Notebook: a minibinder against a YbjN domain-containing protein

The target is a YbjN domain-containing protein from unclassified Sphingopyxis; the sequence used may be one domain of it.

Target sequence: MRKMAGYCAAGLALALASPASAELIDARSPKTIAALIESQGWQAEIDTPAGEPPFIKARRNGELFVAAFMNCTDGKNCKTLQFFFGFTDAKQVPLEKINEWNRDKRFARAYRDEEGDPVLAMDVDLDFRGLPRENVGELLNTWTGLMDSYRVFVRGE

The binder is a 91-residue minibinder built mainly from helices.

Starting design: MKEFTEEELEKKVYSFAIFSYGKEGLNIAKNPEKLDKKLRSFSIEELEDTIKRLERYIEFLKKKENPNEKKIKNAEIILKRAKEVLEEKKQ

Backbone model:
Amino acid sequence: MRKMAGYCAAGLALALASPASAELIDARSPKTIAALIESQGWQAEIDTPAGEPPFIKARRNGELFVAAFMNCTDGKNCKTLQFFFGFTDAKQVPLEKINEWNRDKRFARAYRDEEGDPVLAMDVDLDFRGLPRENVGELLNTWTGLMDSYRVFVRGE
Amino acid sequence: MKEFTEEELEKKVYSFAIFSYGKEGLNIAKNPEKLDKKLRSFSIEELEDTIKRLERYIEFLKKKENPNEKKIKNAEIILKRAKEVLEEKKQ
């Protein structure tokens, strides 16, 4: 009886459907996050100041943002990420406009920092076992889409 | 409109993430025992890197249109102690 090949193919398909989608990404490895950013075709450079959490300087098509590692123990074993970028010459953006972003947009918060610079930041909780690789990839796409939206928003277009 | 350059991002990271020392950030300058313990845990190379980053950060803070004097003072306290610990380790 050689009907096993048909059922093996069906069984093999079921067995193979899980492992790739089950890979979990957390914030304990900056190299893993940098590799995910690079898999998008972008650039990522890890910087690790002594005794402090690491951060990644990332470039999408020359556009720079940071992935900062947070909720760390002695600068290591971090639990969360924050993506952020901003503008050095847009201190005239009023707080009312910043509030409009926060009212109307999801996922990323806008604020004027201590120097008055408009900043966009998105926090991602990767505690416990983290998120599936595809989820973190989609969060990167969400973040970069929000960067594009924020550029338009800050310009007033 | 100009987005943050690499230099600006590094300095902004320093302003809210770097020198966190747990929850205190630059306010660790007000706790000499905790500051000293942290700095003494560094190697010579780590102290040298920390000093360079602090000097760049203090220069950045001083160049601001409205400099934050409390931040500058705390950063300078940390820098001075880091240089002292480095000198001790090199002996």
């Amino acid at each position: 009886m050689r009907k096993m090949a048909g059922y093996c193919a069906a069984g093999l398909a079921l067995a193979l459907a899980s492992p790739a989608s089950a890979e979990l990404i957390d914030a304990r490895s900056p190299k893993t996050i940098a590799a995910l950013i690079e898999s998008q075709g972008w650039q990522a450079e890890i910087d690790t100041p002594a005794g402090e959490p690491p951060f990644i300087k990332a470039r999408r098509n020359g556009e720079l943002f940071v992935a900062a590692f947070m909720n760390c123990t002695d600068g290591k074993n971090c639990k969360t990420l924050q993506f952020f970028f901003g503008f050095t010459d847009a201190k005239q953006v009023p707080l009312e406009k910043i509030n409009e972003w926060n009212r109307d947009k999801r996922f990323a918060r806008a604020y004027r920092d201590e120097e008055g610079d408009p900043v966009l930041a998105m926090d991602v909780d990767l505690d416990f076992r983290g998120l599936p690789r595809e989820n973190v990839g989609e969060l990167l796409n969400t973040w970069t889409g929000l960067m594009d939206s924020y550029r338009v928003f800050v310009r007033g277009e | 409109m100009k987005e943050f350059t690499e230099e600006e991002l590094e300095k902004k990271v320093y302003s809210f993430a770097i020198f966190s020392y747990g929850k205190e950030g630059l306010n660790i300058a007000k706790n000499p025992e905790k500051l000293d313990k942290k700095l003494r845990s560094f190697s010579i190379e780590e102290l040298e890197d920390t000093i360079k980053r602090l000097e760049r950060y203090i220069e950045f803070l001083k160049k601001k249109e409205n400099p934050n004097e409390k931040k500058i003072k705390n950063a300078e306290i940390i820098l001075k102690r880091a240089k002292e610990v480095l000198e001790e380790k090199k002996q």

Nothing here is measured: models generate each interface, and the effect on binding is predicted by scoring it.

In the starting design, the binder's first residues run along the target around Phe85, Phe87 and Thr88. Binder Phe4 is the main aromatic contact there, and Glu3 forms a salt bridge with target Arg151. Helix 1 then crosses the target's strands, with Leu9 and Val13 on a greasy patch that includes Val66 and Phe84. Charged binder residues surround this patch: Glu10 pairs with target Lys57, Lys12 with target Asp113, Glu115 and Asp117, and Arg53 on helix 3 with target Asp47. Phe42, in a loop, covers target Ala50 and Gly51. This design is the first current lead.

1. Glutamate 6 to phenylalanine, on helix 1. It seems that this variant binds the target about as strongly as the current lead, by prediction. In the lead, Glu6 forms salt bridges with target Lys57 and Arg59 but also sits near target Glu45, a like charge. Phe6 gives up the charge pairing and lies against Lys57, Ala58, Arg59 and Leu64. Broad aromatic contact may roughly repay the lost salt bridges. The lead stays as it was.

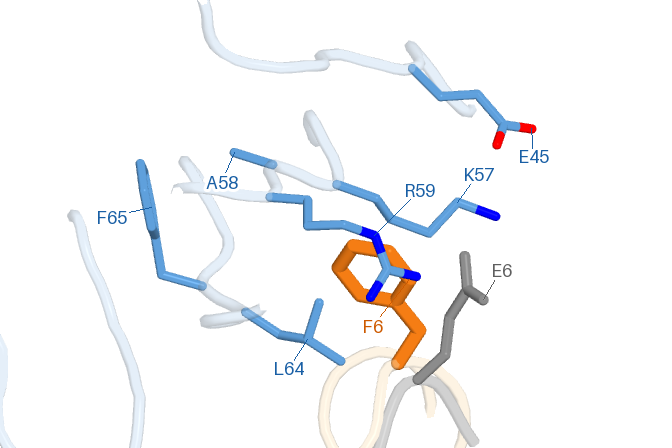
Close-up of glutamate 6 to phenylalanine, with the old side chain gray, the new one orange and target residues blue, including Lys57, Arg59 and Leu64. The close-ups each come from a single predicted structure, whose polar contacts are dashed; the text goes by what most predictions agree on, which may be fewer bonds.

2. Arginine 53 to alanine, on helix 3. If this mutation goes ahead, the current lead is expected to remain the better binder of the target. Arg53 makes a salt bridge with target Asp47 and rests on target Pro49. Alanine has neither the charge nor the length to do the same, which probably accounts for the loss. The model finds no placement it trusts for the variant, so its new contacts cannot be read. The lead is kept.

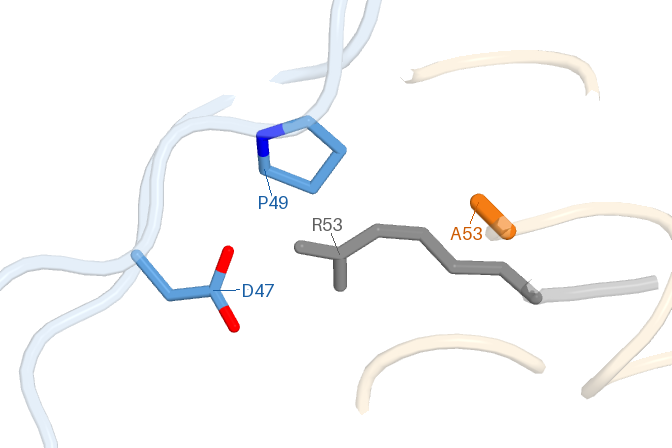
Close-up of arginine 53 to alanine, with target Asp47 and Pro49.

3. Glutamate 10 to leucine, on helix 1. Against the current lead, this mutation is predicted to leave a poorer binder. Glu10 lies against target Phe55 and pairs with target Lys57, although target Asp47 is a like charge nearby. Leucine could still offer a greasy surface to Phe55, but it cannot answer the lysine's charge, a likely reason for the drop. Again the modelled pose is too uncertain to give replacement contacts. The lead is unchanged.

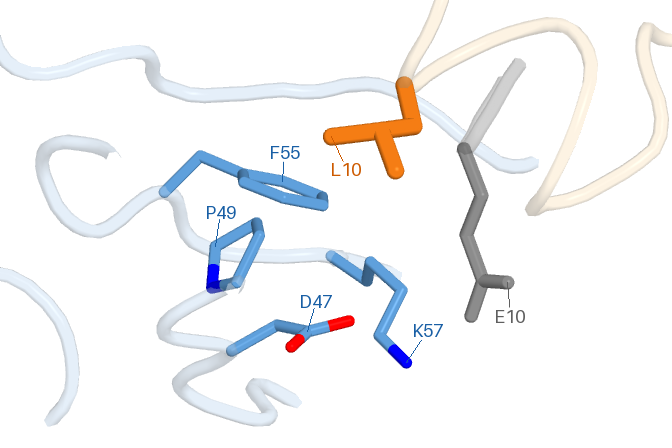
Close-up of glutamate 10 to leucine, with target Asp47, Pro49, Phe55 and Lys57.

4. Glutamate 6 to glutamine, on helix 1. It seems that this variant binds the target more strongly than the current lead, by prediction. Gln6 keeps its contact with target Lys57 but loses the salt bridges to Lys57 and Arg59, and with them the like charge near target Glu45. Relief from that repulsion may outweigh the lost pairing, while the side chain stays polar and close to its old size. A few contacts made by binder Met1 and Lys2 also disappear, so the gain does not come from a larger count of contacts. This design becomes the current lead.

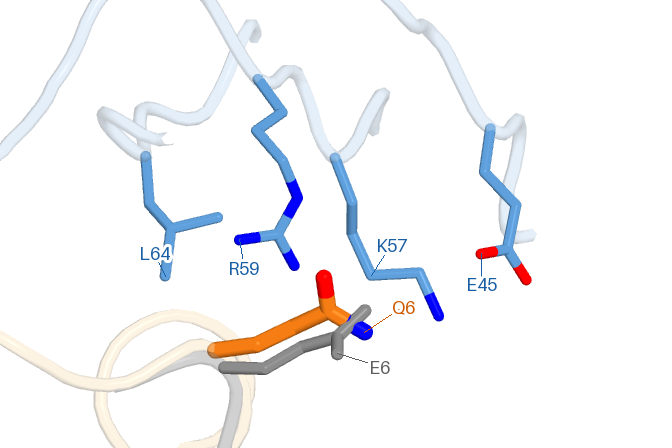
Close-up of glutamate 6 to glutamine, with target Glu45, Lys57, Arg59 and Leu64.

5. Methionine 1 to leucine, glutamate 8 to phenylalanine and serine 15 to aspartate, together. If these mutations go ahead, the current lead is expected to be matched as a binder of the target. Met1, in the opening loop, covers target Phe87, Ala90 and Val154; Leu1 only grazes Arg155. On helix 1, Phe8 settles against target Thr88, which Glu8 hardly reached. Asp15, where serine had no steady contact, comes near target Glu114 and Glu115, an unfavorable meeting of like charges. Binder Lys11 gains a salt bridge with Glu115, while Glu3 and Phe4 lose some packing. Gains and losses may cancel, but the three effects cannot be separated. The lead stays.

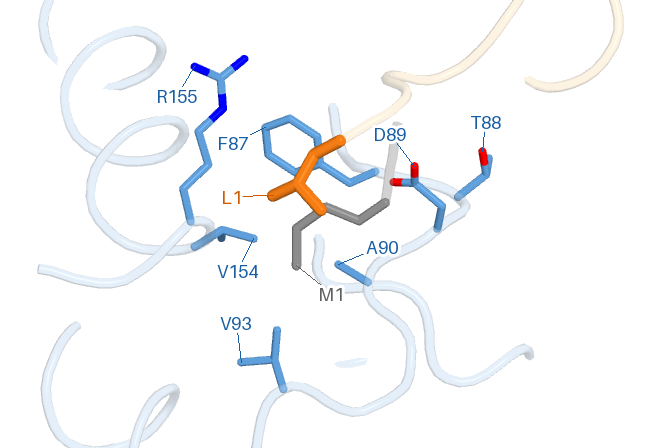
Close-up of methionine 1 to leucine, with target residues including Phe87, Ala90, Val154 and Arg155.

6. Alanine 17 to valine, on helix 1. Against the current lead, this mutation is predicted to leave an unchanged binder. Ala17 makes a hydrogen bond to target Glu52 through its backbone. Val17 loses that bond and instead rests its larger greasy side chain on target Pro53, while binder Asp49 gains a hydrogen bond to the backbone of target Ala50. The exchange looks roughly even. The lead is not replaced.

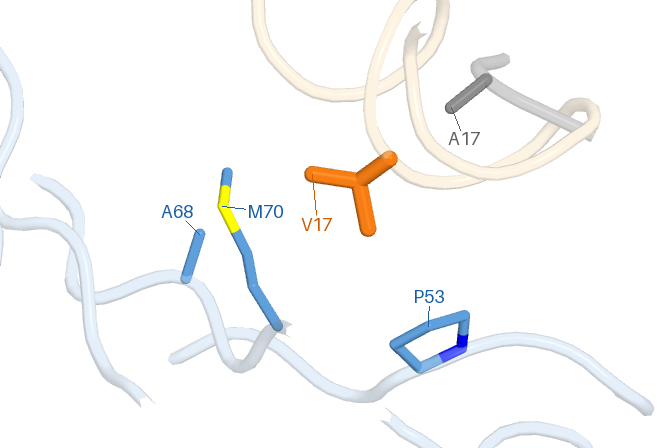
Close-up of alanine 17 to valine, the old binder laid onto the new pose, with target Pro53, Ala68 and Met70.

7. Lysine 2 to leucine, phenylalanine 4 to valine and glutamate 46 to tryptophan, together. It seems that this variant binds the target far less strongly than the current lead, by prediction. Phe4 touches a wide group of target residues, including Phe84, Phe85, Phe87, Asp117 and Val119. Lys2 holds Thr88 through a backbone hydrogen bond and side-chain packing, and Glu46, on helix 3, touches Ala50. Valine is much smaller than phenylalanine and lacks its ring, so it may leave much of the Phe4 site uncovered. Still, no single mutation can be blamed, and the variant has no trustworthy pose to examine. The lead stays.

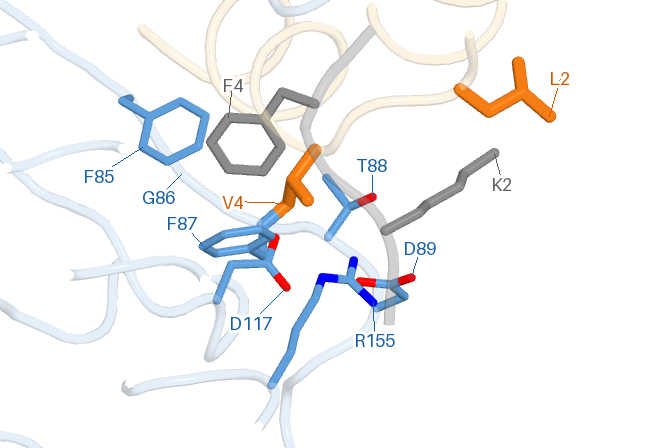
Close-up of phenylalanine 4 to valine and lysine 2 to leucine, with target residues including Phe85, Phe87, Thr88 and Asp117.

8. Phenylalanine 16 to arginine, alanine 17 to valine and tyrosine 57 to leucine, together. If these mutations go ahead, the current lead is expected to be outperformed as a binder of the target. Phe16, on helix 1, hardly contacts the target, only grazing Glu52. Arg16 forms a hydrogen bond with target Gln82 and lies along target Phe84. Val17 exchanges a backbone hydrogen bond to Glu52 for light touches on Glu52, Pro53 and Met70. Residue 57, on helix 3, has no steady target contact before or after. A long, polar side chain at position 16 is a plausible source of the gain, since valine 17 alone came out even, but a share from leucine 57 cannot be excluded. This triple variant becomes the current lead.

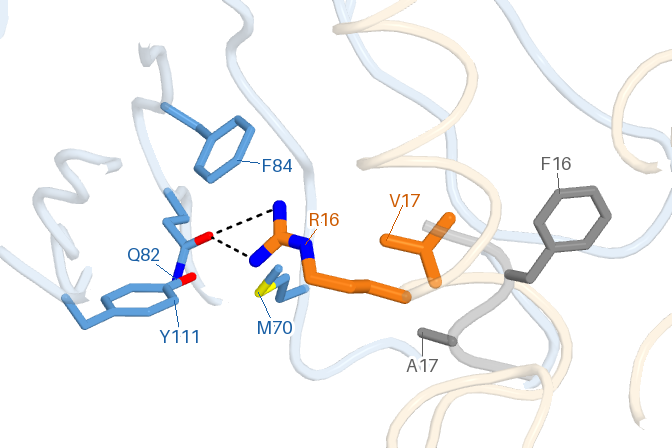
Close-up of phenylalanine 16 to arginine and alanine 17 to valine, the old binder laid onto the new pose, with target Met70, Gln82, Phe84 and Tyr111.

9. Arginine 16 to tryptophan, on helix 1. Against the current lead, this mutation is predicted to leave an unchanged binder. Trp16 keeps the contact with target Phe84 but loses the hydrogen bond to target Gln82. Its large aromatic surface may make up for the missing polar contact. The lead keeps Arg16.

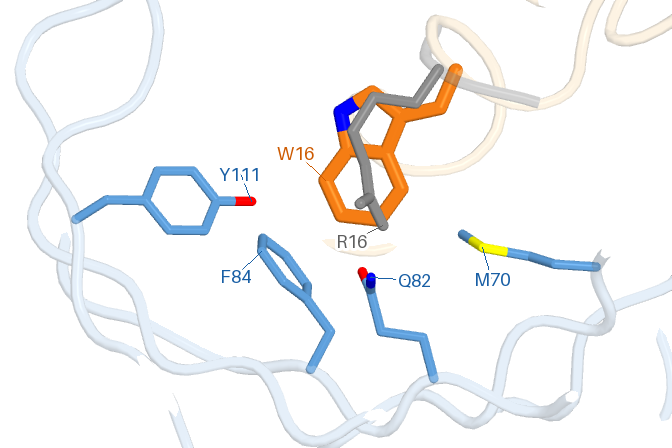
Close-up of arginine 16 to tryptophan, with target Met70, Gln82, Phe84 and Tyr111.

10. Phenylalanine 19 to tyrosine, on helix 1. It seems that this variant binds the target about as strongly as the current lead, by prediction. Phe19 reaches the target only through a backbone hydrogen bond to Glu52. Tyr19 has no steady contact, but binder Val17 now lies against Glu52 and Pro53, and binder Lys38 forms a salt bridge with Glu52. These neighboring contacts may offset the lost bond. The lead stays as it was.

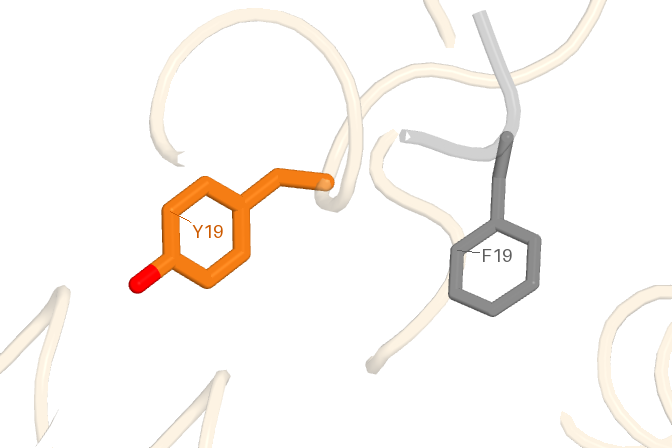
Close-up of phenylalanine 19 to tyrosine, the old binder laid onto the new pose, with no target residue near enough to be drawn.

11. Isoleucine 18 to glutamate, on helix 1. If this mutation goes ahead, the current lead is expected to remain by far the better binder of the target. Ile18 only brushes target Glu52, so little direct contact is at stake. Glutamate brings a negative charge close to that acid, and repulsion may contribute to the large loss. The uncertain pose leaves this unconfirmed. The lead is kept.

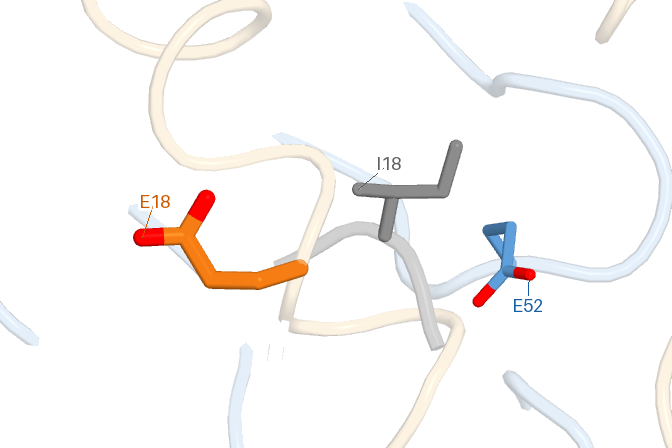
Close-up of isoleucine 18 to glutamate, the variant laid onto the earlier design's pose, with target Glu52.

12. Lysine 38 to arginine, on helix 2. Against the current lead, this mutation is predicted to leave a poorer binder. Lys38 lightly touches target Gly51 and Glu52; Arg38 makes a salt bridge with Glu52. Several contacts elsewhere shift, including the loss of binder Leu9 packing on target Phe85 and of a hydrogen bond from binder Asn68 to target Glu115. The contacts do not clearly explain why a gained salt bridge accompanies a weaker prediction. The lead keeps Lys38.

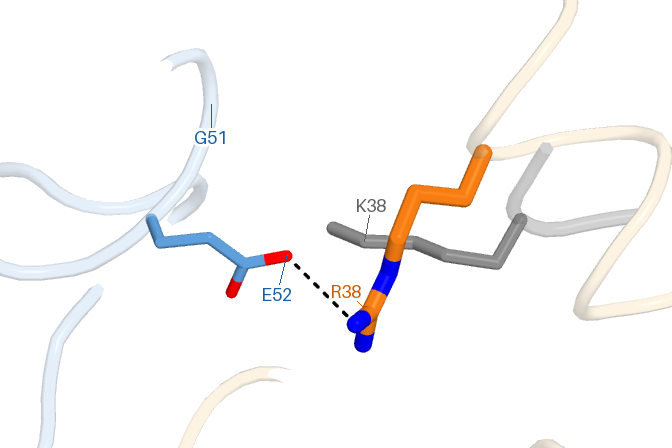
Close-up of lysine 38 to arginine, with target Gly51 and Glu52.

13. Glutamate 10 to arginine, on helix 1. It seems that this variant binds the target far less strongly than the current lead, by prediction. Glu10 still packs on target Phe55 and pairs with target Lys57. Arginine reverses the charge, so the salt bridge is lost and repulsion from Lys57 becomes possible. Target Asp47 is nearby, but any pairing with it cannot be seen, because the model gives no reliable pose. The lead stays.

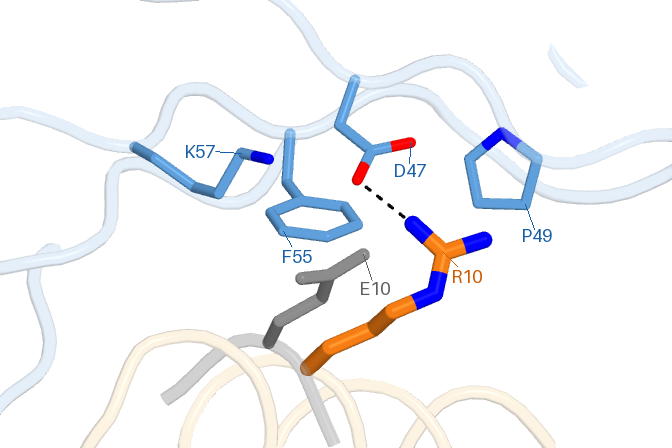
Close-up of glutamate 10 to arginine, with target Asp47, Pro49, Phe55 and Lys57.

14. Lysine 11 to aspartate, on helix 1. If this mutation goes ahead, the current lead is expected to be far outperformed as a binder of the target. Neither Lys11 nor Asp11 has a steady target contact. Elsewhere, binder Val17 now packs on target Glu52, and binder Lys38 packs on Gly51 and pairs with Glu52, while Leu9 and Phe19 each lose a contact. These modest shifts do not account for so large a gain. This design becomes the current lead.

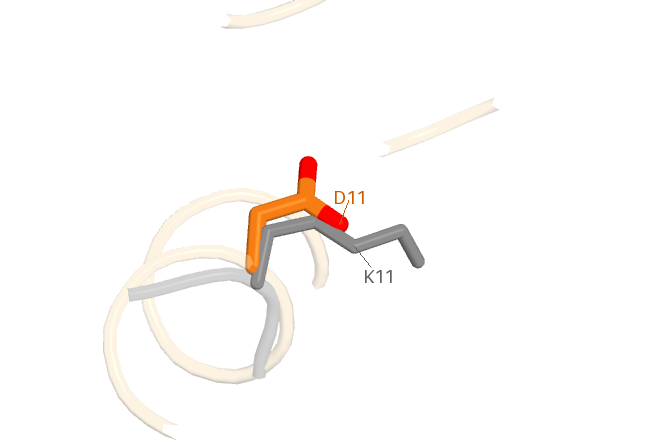
Close-up of lysine 11 to aspartate, with no target residue near enough to be drawn.

15. Phenylalanine 42 to tyrosine, in a loop. Against the current lead, this mutation is predicted to leave an unchanged binder. Both side chains cover target Ala50 and Gly51, and Tyr42 adds a hydrogen bond to the backbone of Ala50. Binder Lys38 loses its packing on Gly51, which may offset part of that addition. The lead keeps Phe42.

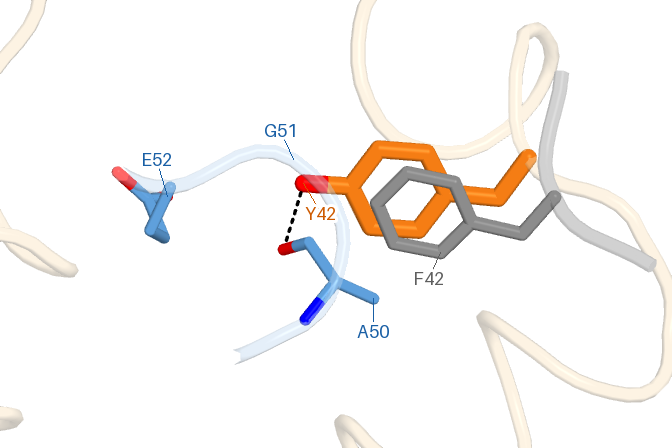
Close-up of phenylalanine 42 to tyrosine, with target Ala50, Gly51 and Glu52.

16. Methionine 1 to asparagine, in the opening loop. It seems that this variant binds the target about as strongly as the current lead, by prediction. Met1 packs on target Phe87, Ala90, Gln92 and Val154; the smaller, polar Asn1 touches the same area only lightly. Binder Glu3 gains a salt bridge with target Arg155, which may compensate. The lead keeps Met1.

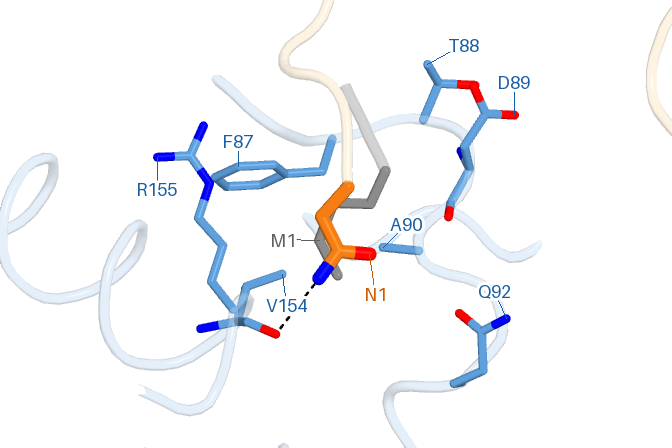
Close-up of methionine 1 to asparagine, with target residues including Phe87, Ala90, Val154 and Arg155.

The overall best is therefore the lysine 11 to aspartate design, which also carries Gln6, Arg16, Val17 and Leu57. It is predicted to bind far more strongly than the starting design.

Final design: MKEFTQEELEDKVYSRVIFSYGKEGLNIAKNPEKLDKKLRSFSIEELEDTIKRLERLIEFLKKKENPNEKKIKNAEIILKRAKEVLEEKKQ

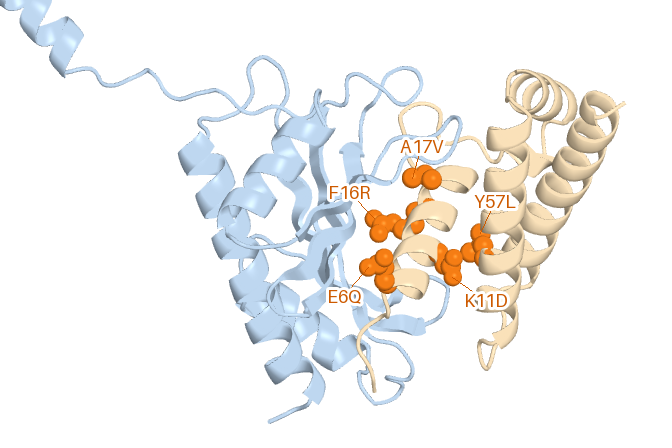
The whole final complex, target pale blue and binder pale orange, with side chains that differ from the start shown as orange spheres.

What this target wants, as far as the predictions show, is a greasy core edged with well-matched charges. At position 10 they favor an acid facing target Lys57: leucine is worse and arginine far worse. At position 53 they favor arginine, near target Asp47 and Pro49, over alanine. Position 6 does not need its acid; glutamine is favored, while phenylalanine only equals glutamate. Position 16 accepts arginine or tryptophan against target Phe84, though the gain that arrived with arginine came in company.

Phe4 looks like the aromatic anchor at target Phe85 and Phe87, but its replacement was tested only alongside two other mutations, so its own weight is unsettled. Position 42 takes phenylalanine or tyrosine equally well over target Ala50 and Gly51, and position 1 tolerates asparagine. Near target Glu52, the predictions favor keeping isoleucine at 18 over glutamate and lysine at 38 over arginine, even though arginine forms a salt bridge there. Aspartate at 11 is strongly favored without a visible contact to explain it, a reminder that an interface picture does not show everything that moves a prediction.